The binder covered a largely helical surface on a capsid protein from Chitinophagaceae, together with adjoining loops and the edge of a strand. It was a 69-residue minibinder that met this surface with its second and third helices.

Target sequence: MGRISKKGSIGSISGTVNDVVLSEWNNIPVVRSRPKRTNKPATNGQQVQQGKMATAVKFATAVKKVFAVGFQDFAVKMSGYNAGTRDLLFNGITGESPNYSINYKLVFVSRGRLHTEANATARAAPGQVTFTWTYEVAENVAADDKALLVVYCEALGACLFTLKGPDRSTGTASISVARFKGYEVQTWLAFISPDGANTSPSVYTGAVTIS

Starting binder sequence: NKKAFKKLRKKALKMLQKAKSEFEVLDALQIFKKAWADFEKEGGDGDDDDNEEVLEEFVSALLRFARKQ

All structures were modelled, and every effect on binding is a prediction drawn from them, not a measurement. Each variant was built on, and compared with, the best design so far, called the template.

## Asn51

Mutating binder asparagine 51 to arginine increased predicted affinity relative to the starting design. The asparagine, on helix 3, had no stable contact, whereas the longer arginine reached target Phe90. Binder Leu26 and Asp27 gave up some contacts, but covering more of the aromatic ring probably outweighed this. The variant became the template.

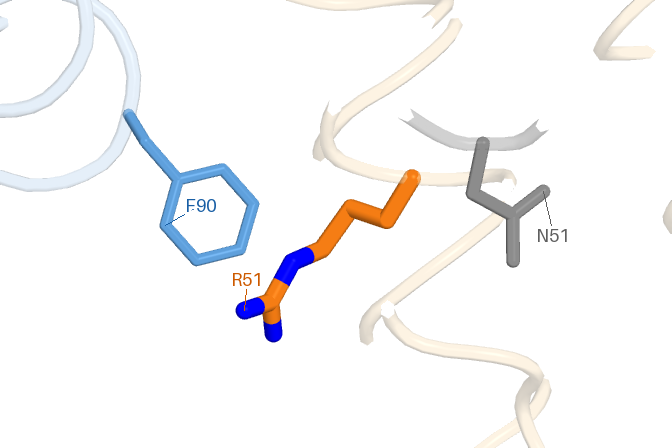
Asparagine 51 to arginine beside target Phe90, with the old side chain gray, the new one orange and target residues blue. Dashes in these pictures mark polar contacts in a single prediction; only those that persist from model to model count as bonds in the text.

## Leu55

With leucine 55 changed to tryptophan, the binder's predicted engagement with the target faded sharply. The leucine had rested against target Arg86 and Phe90, and the variant could not be placed reliably. The large indole may not have fitted this part of helix 3.

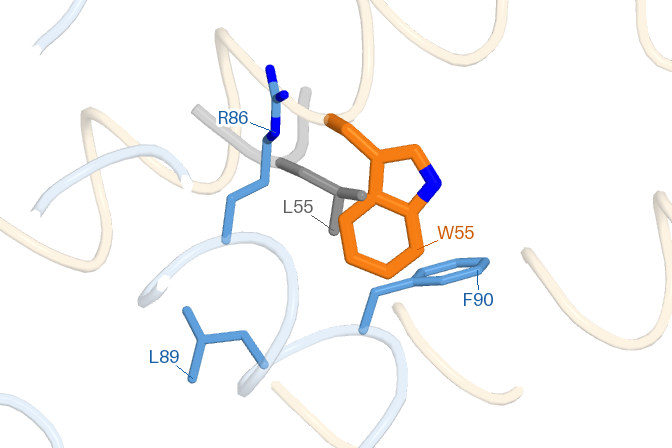
Leucine 55 to tryptophan, overlaid on the template pose, with target Arg86, Leu89 and Phe90.

## Glu52

Changing glutamate 52 to glycine made the binder less sticky in the prediction. The glutamate had lain against target Arg86 and formed a salt bridge with it, while glycine only grazed that residue. Losing the charge probably mattered, and glycine also tends to destabilize helices.

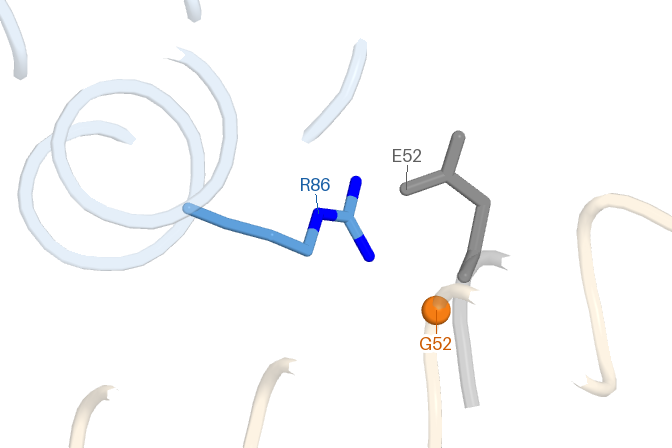
Glutamate 52 to glycine beside target Arg86.

## Glu56

In models of the complex, the glutamate 56 to phenylalanine variant bound far less favorably than the template. Glu56 had touched target Met78 and paired with Arg86. No dependable pose emerged for the variant, suggesting that an uncharged ring was a poor substitute for the carboxylate, even beside a methionine.

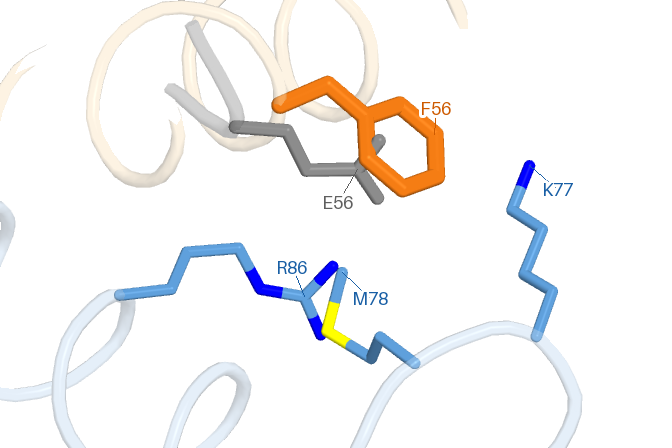
Glutamate 56 to phenylalanine, overlaid on the template pose, with target Lys77, Met78 and Arg86.

## Lys33

Introducing lysine 33 to tyrosine loosened the binder's predicted grip considerably. From helix 2, the lysine had lain along target Phe90 and hydrogen-bonded to the backbone of Leu89, Phe90 and Ile93. The variant's placement was uncertain. Lysine's flexible amine suits the exposed carbonyls at the end of a helix, and a rigid tyrosine presumably could not serve them all.

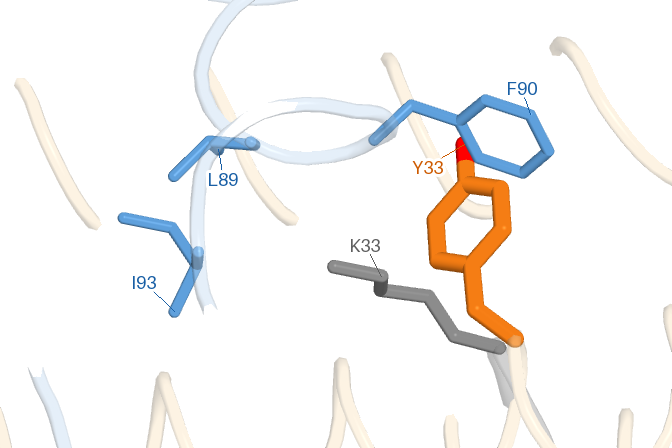
Lysine 33 to tyrosine, overlaid on the template pose, with target Leu89, Phe90 and Ile93.

## Arg51

Mutating arginine 51 to histidine was predicted to make the binder a looser partner. Arginine had packed against target Phe90, which histidine scarcely reached, and a new backbone hydrogen bond from binder Leu26 to target Tyr100 did not compensate. As with the original asparagine, the side chain was probably too short.

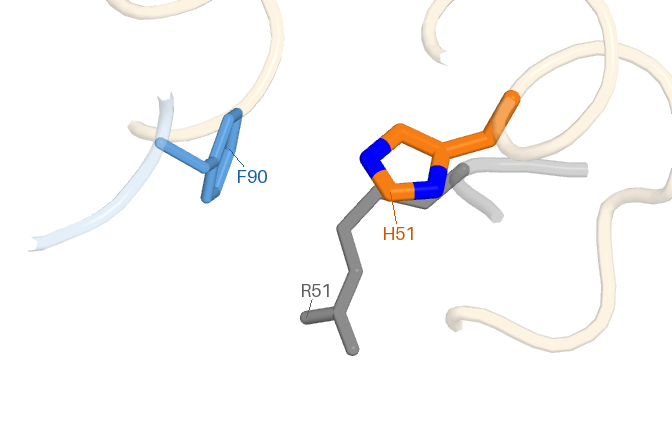
Arginine 51 to histidine beside target Phe90.

## Glu52

The mutation of glutamate 52 to glutamine greatly decreased predicted affinity. Glutamine keeps the shape of glutamate but cannot form its salt bridge with target Arg86, and no trustworthy pose was obtained. This pointed to the charge as important, although the contacts did not explain why glutamine fared worse than glycine.

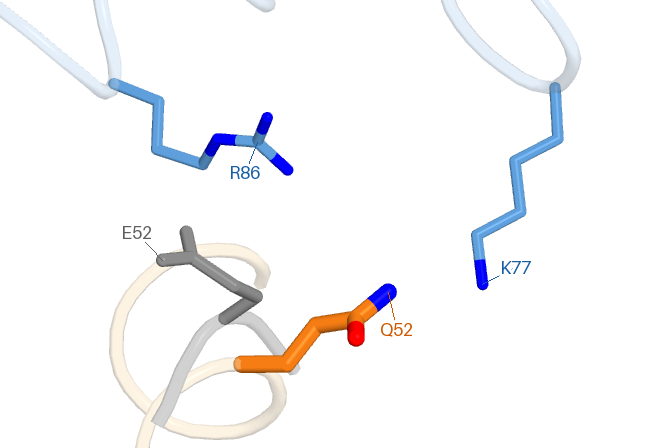
Glutamate 52 to glutamine, overlaid on the template pose, with target Lys77 and Arg86.

## Leu62

After leucine 62 was changed to lysine, modelled engagement fell steeply. The leucine, on helix 3, had sat against target Val57 and Leu89, and the variant found no well-defined position. Burying a charge between these hydrophobic side chains would likely be costly.

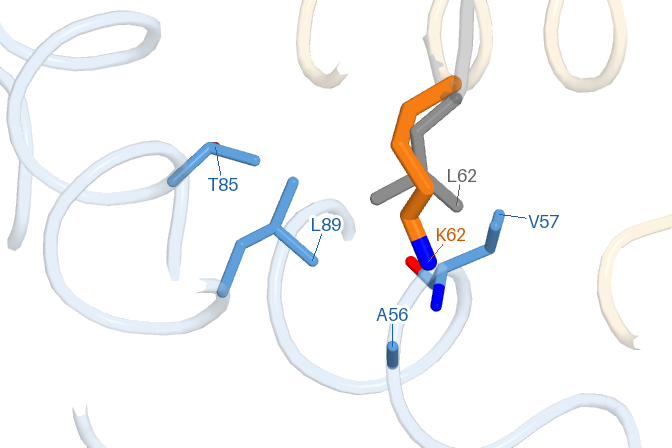
Leucine 62 to lysine, overlaid on the template pose, with target Ala56, Val57, Thr85 and Leu89.

## Glu22

Changing glutamate 22 to proline left the binder less sticky by prediction. In this template, Glu22 only brushed target Met53, Ala54 and Val57, so lost contacts hardly explained the variant's uncertain pose. Proline may have altered the local shape of helix 2, and it cannot make the side-chain hydrogen bonds that glutamate made in the starting design.

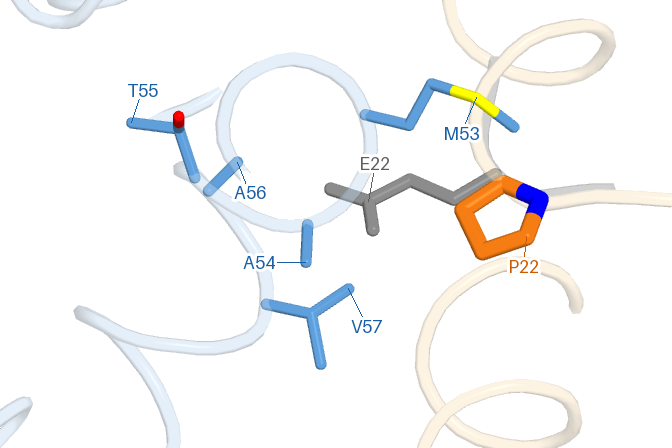
Glutamate 22 to proline near target Met53, Ala54, Thr55, Ala56 and Val57.

## Phe23

The phenylalanine 23 to lysine variant was computed to bind far more favorably than the template. The ring had touched target Gln49, Met53, Pro98 and Tyr100, whereas lysine kept Pro98 and hydrogen-bonded to Ser97. Along helix 2, Glu22 gained contact with target Ala56, Leu26 regained Ile93, and Gln30 bonded to the Gly95 backbone. Removing the ring may have let the helix settle better. This variant became the template.

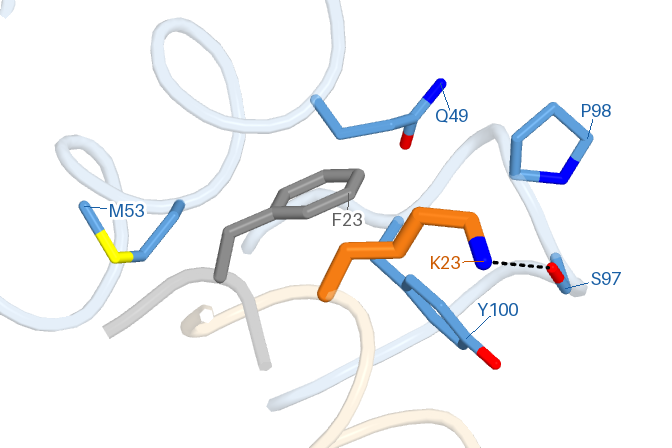
Phenylalanine 23 to lysine with target Gln49, Met53, Ser97, Pro98 and Tyr100.

## Leu26, Glu52 and Phe65

Combining leucine 26 to phenylalanine, glutamate 52 to glutamine and phenylalanine 65 to tyrosine greatly weakened the predicted grip. Leu26 had contacted target Ile93 and Tyr100, Glu52 had paired with Arg86, and Phe65 had touched Met53. The complex could not be modelled with confidence. Glutamine 52 had already been damaging alone, so little could be learned about the other mutations.

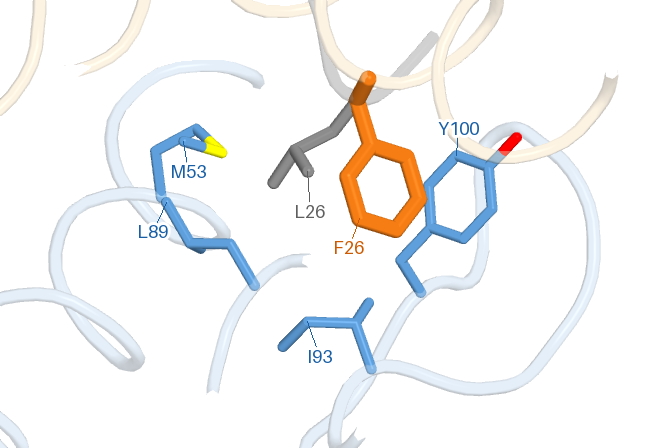
Leucine 26 to phenylalanine with target Met53, Leu89, Ile93 and Tyr100.

## Glu22, Phe65 and Gln69

With glutamate 22 to arginine, phenylalanine 65 to tyrosine and glutamine 69 to methionine, the binder was predicted to be a much looser partner, and its pose was unresolved. Glu22 had by now hydrogen-bonded to the backbone of target Ala56 and Val57, while Phe65 touched Met53 and the terminal Gln69 touched Trp25. Arginine cannot replace a carboxylate as an acceptor for backbone amides, a plausible cause that this combination did not isolate.

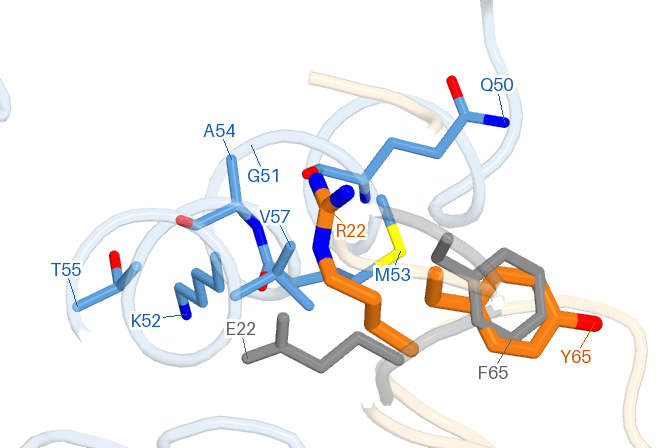
Glutamate 22 to arginine and phenylalanine 65 to tyrosine, overlaid on the template pose, with target Gln50 through Thr55 and Val57.

## Trp36

Mutating tryptophan 36 to phenylalanine markedly lowered predicted affinity. Both rings packed against target Phe90, but elsewhere on helix 2, Leu26 lost target Ile93 and Gln30 lost its bond to the Gly95 backbone. The larger indole may have held the helix in position, though the local contact alone did not explain so large an effect.

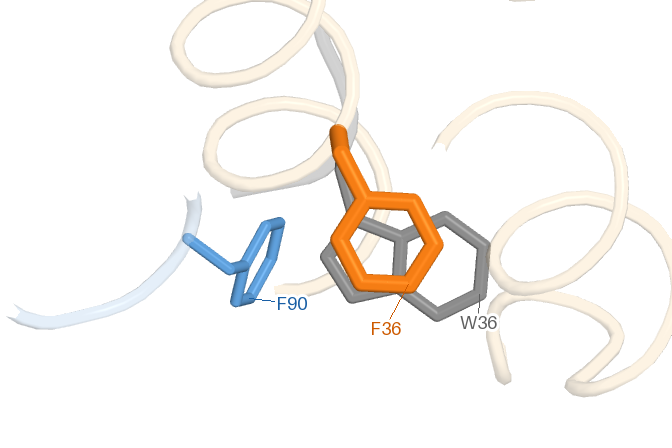
Tryptophan 36 to phenylalanine beside target Phe90.

## Glu22, Asp27 and Leu55

When glutamate 22 to proline, aspartate 27 to glycine and leucine 55 to histidine were combined, predicted engagement dropped sharply, and no reliable pose remained. Glu22 had bonded to the target backbone, Asp27 to target Ser97 and Tyr100, and Leu55 had lain against Arg86 and Phe90. Proline 22 had been unfavorable alone on an earlier template, but any of the mutations could have contributed.

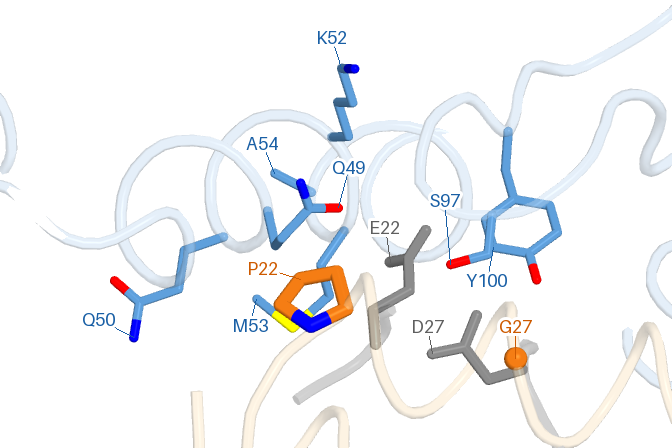
Glutamate 22 to proline and aspartate 27 to glycine, overlaid on the template pose, with target residues including Met53, Ala54, Ser97 and Tyr100.

## Leu26, Asp27 and Gln69

Together, leucine 26 to tryptophan, aspartate 27 to phenylalanine and glutamine 69 to tyrosine made the modelled binder far less sticky. Its pose shifted, and Trp26 met target Glu96, Ser97 and Tyr100 but not Ile93. Phe27 made no lasting contact where aspartate had bonded to Ser97 and Tyr100, and Tyr69 merely skimmed target Lys58 instead of touching Trp25. Added bulk and lost hydrogen bonds were both possible causes.

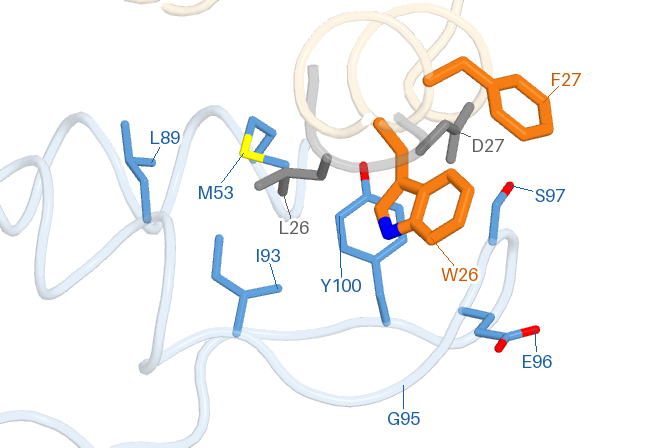
Leucine 26 to tryptophan and aspartate 27 to phenylalanine with target residues including Ile93, Glu96, Ser97 and Tyr100.

## Glu52, Glu57 and Ala61

The variant carrying glutamate 52 to aspartate, glutamate 57 to glutamine and alanine 61 to valine was computed to bind more favorably than the template. Asp52 stayed against target Arg86 without the salt bridge, and binder positions 57 and 61 had no consistent target contact before or after. Binder Gln30 also lost its bond to target Gly95, so the contacts did not explain the gain, and no single mutation could be credited. Unlike glycine and glutamine, aspartate preserved a negative charge near Arg86, which may have sufficed. All three mutations were carried forward.

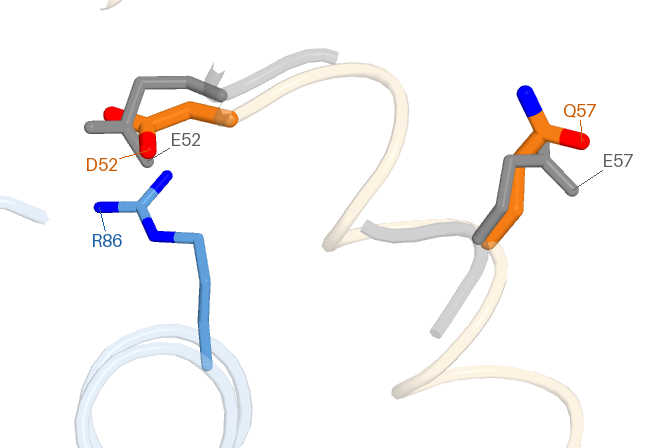
Glutamate 52 to aspartate and glutamate 57 to glutamine, with target Arg86.

## Glu56

Introducing glutamate 56 to aspartate left the predicted grip essentially unchanged. The shorter side chain kept both the contact with target Met78 and the salt bridge with Arg86. Set beside the phenylalanine result, this suggested that charge mattered more than exact length. The template retained glutamate.

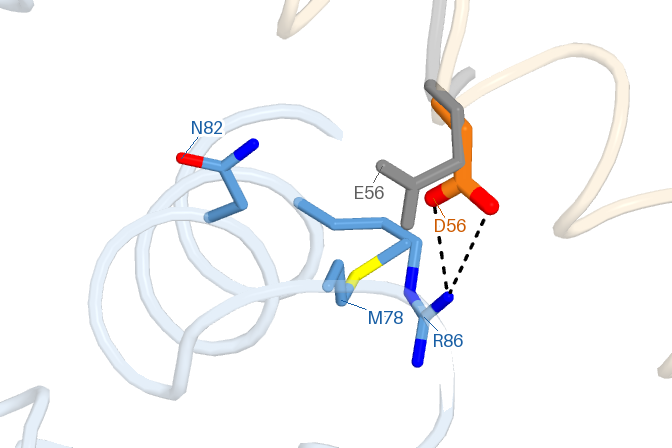
Glutamate 56 to aspartate with target Met78, Asn82 and Arg86.

## Lys23

With lysine 23 changed to threonine, the binder was predicted to be about as tight a partner as the template. Both residues touched target Pro98, and the lysine in this template no longer bonded to Ser97. The earlier gain therefore probably owed more to removing phenylalanine than to lysine's charge. Lysine was retained.

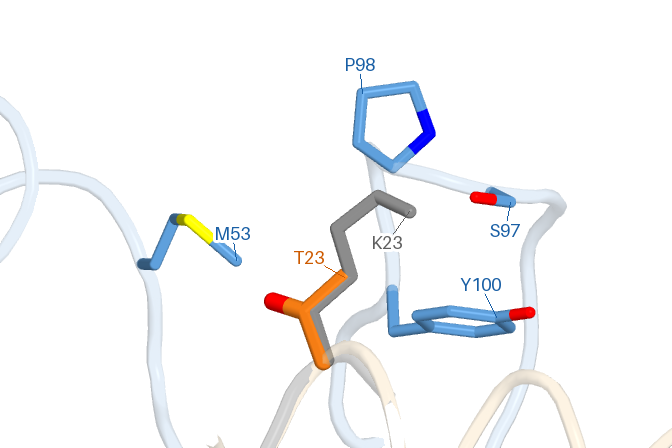
Lysine 23 to threonine, with the old binder overlaid on the new pose, near target Met53, Ser97, Pro98 and Tyr100.

## Final design and target preferences

The best design carried Lys23, Arg51, Asp52, Gln57 and Val61 in place of the starting residues. It was predicted to bind far better than the starting design, with a confidently modelled interface.

Final binder sequence: NKKAFKKLRKKALKMLQKAKSEKEVLDALQIFKKAWADFEKEGGDGDDDDRDEVLEQFVSVLLRFARKQ

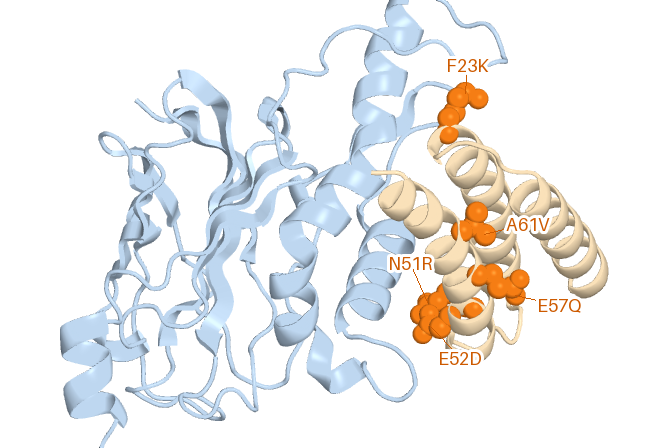
The final complex, with the target pale blue, the binder pale orange and side chains that differ from the start as orange spheres.

The predictions favored surrounding target Phe90 with binder Lys33, Trp36, Arg51 and Leu55, with Lys33 also bonding to the neighboring backbone. Beside target Arg86, they favored acidic side chains at binder positions 52 and 56. They also favored a hydrophobic Leu62 against target Val57 and Leu89, and a polar, nonaromatic residue at position 23 beside target Pro98.

Support was less direct for binder Glu22 against the backbone of target Thr55 to Val57, Leu26 against Ile93 and Tyr100, and Asp27 bonded to Ser97 and Tyr100, because these were mostly changed in combination. Binder Leu29, Gln30, Val59 and Leu63 completed the interface but were never varied. The predictions disfavored removing the acidic charges near target Arg86, placing aromatic rings at binder positions 23, 33, 55 or 56, shrinking Trp36 or Arg51, and introducing proline at 22 or lysine at 62.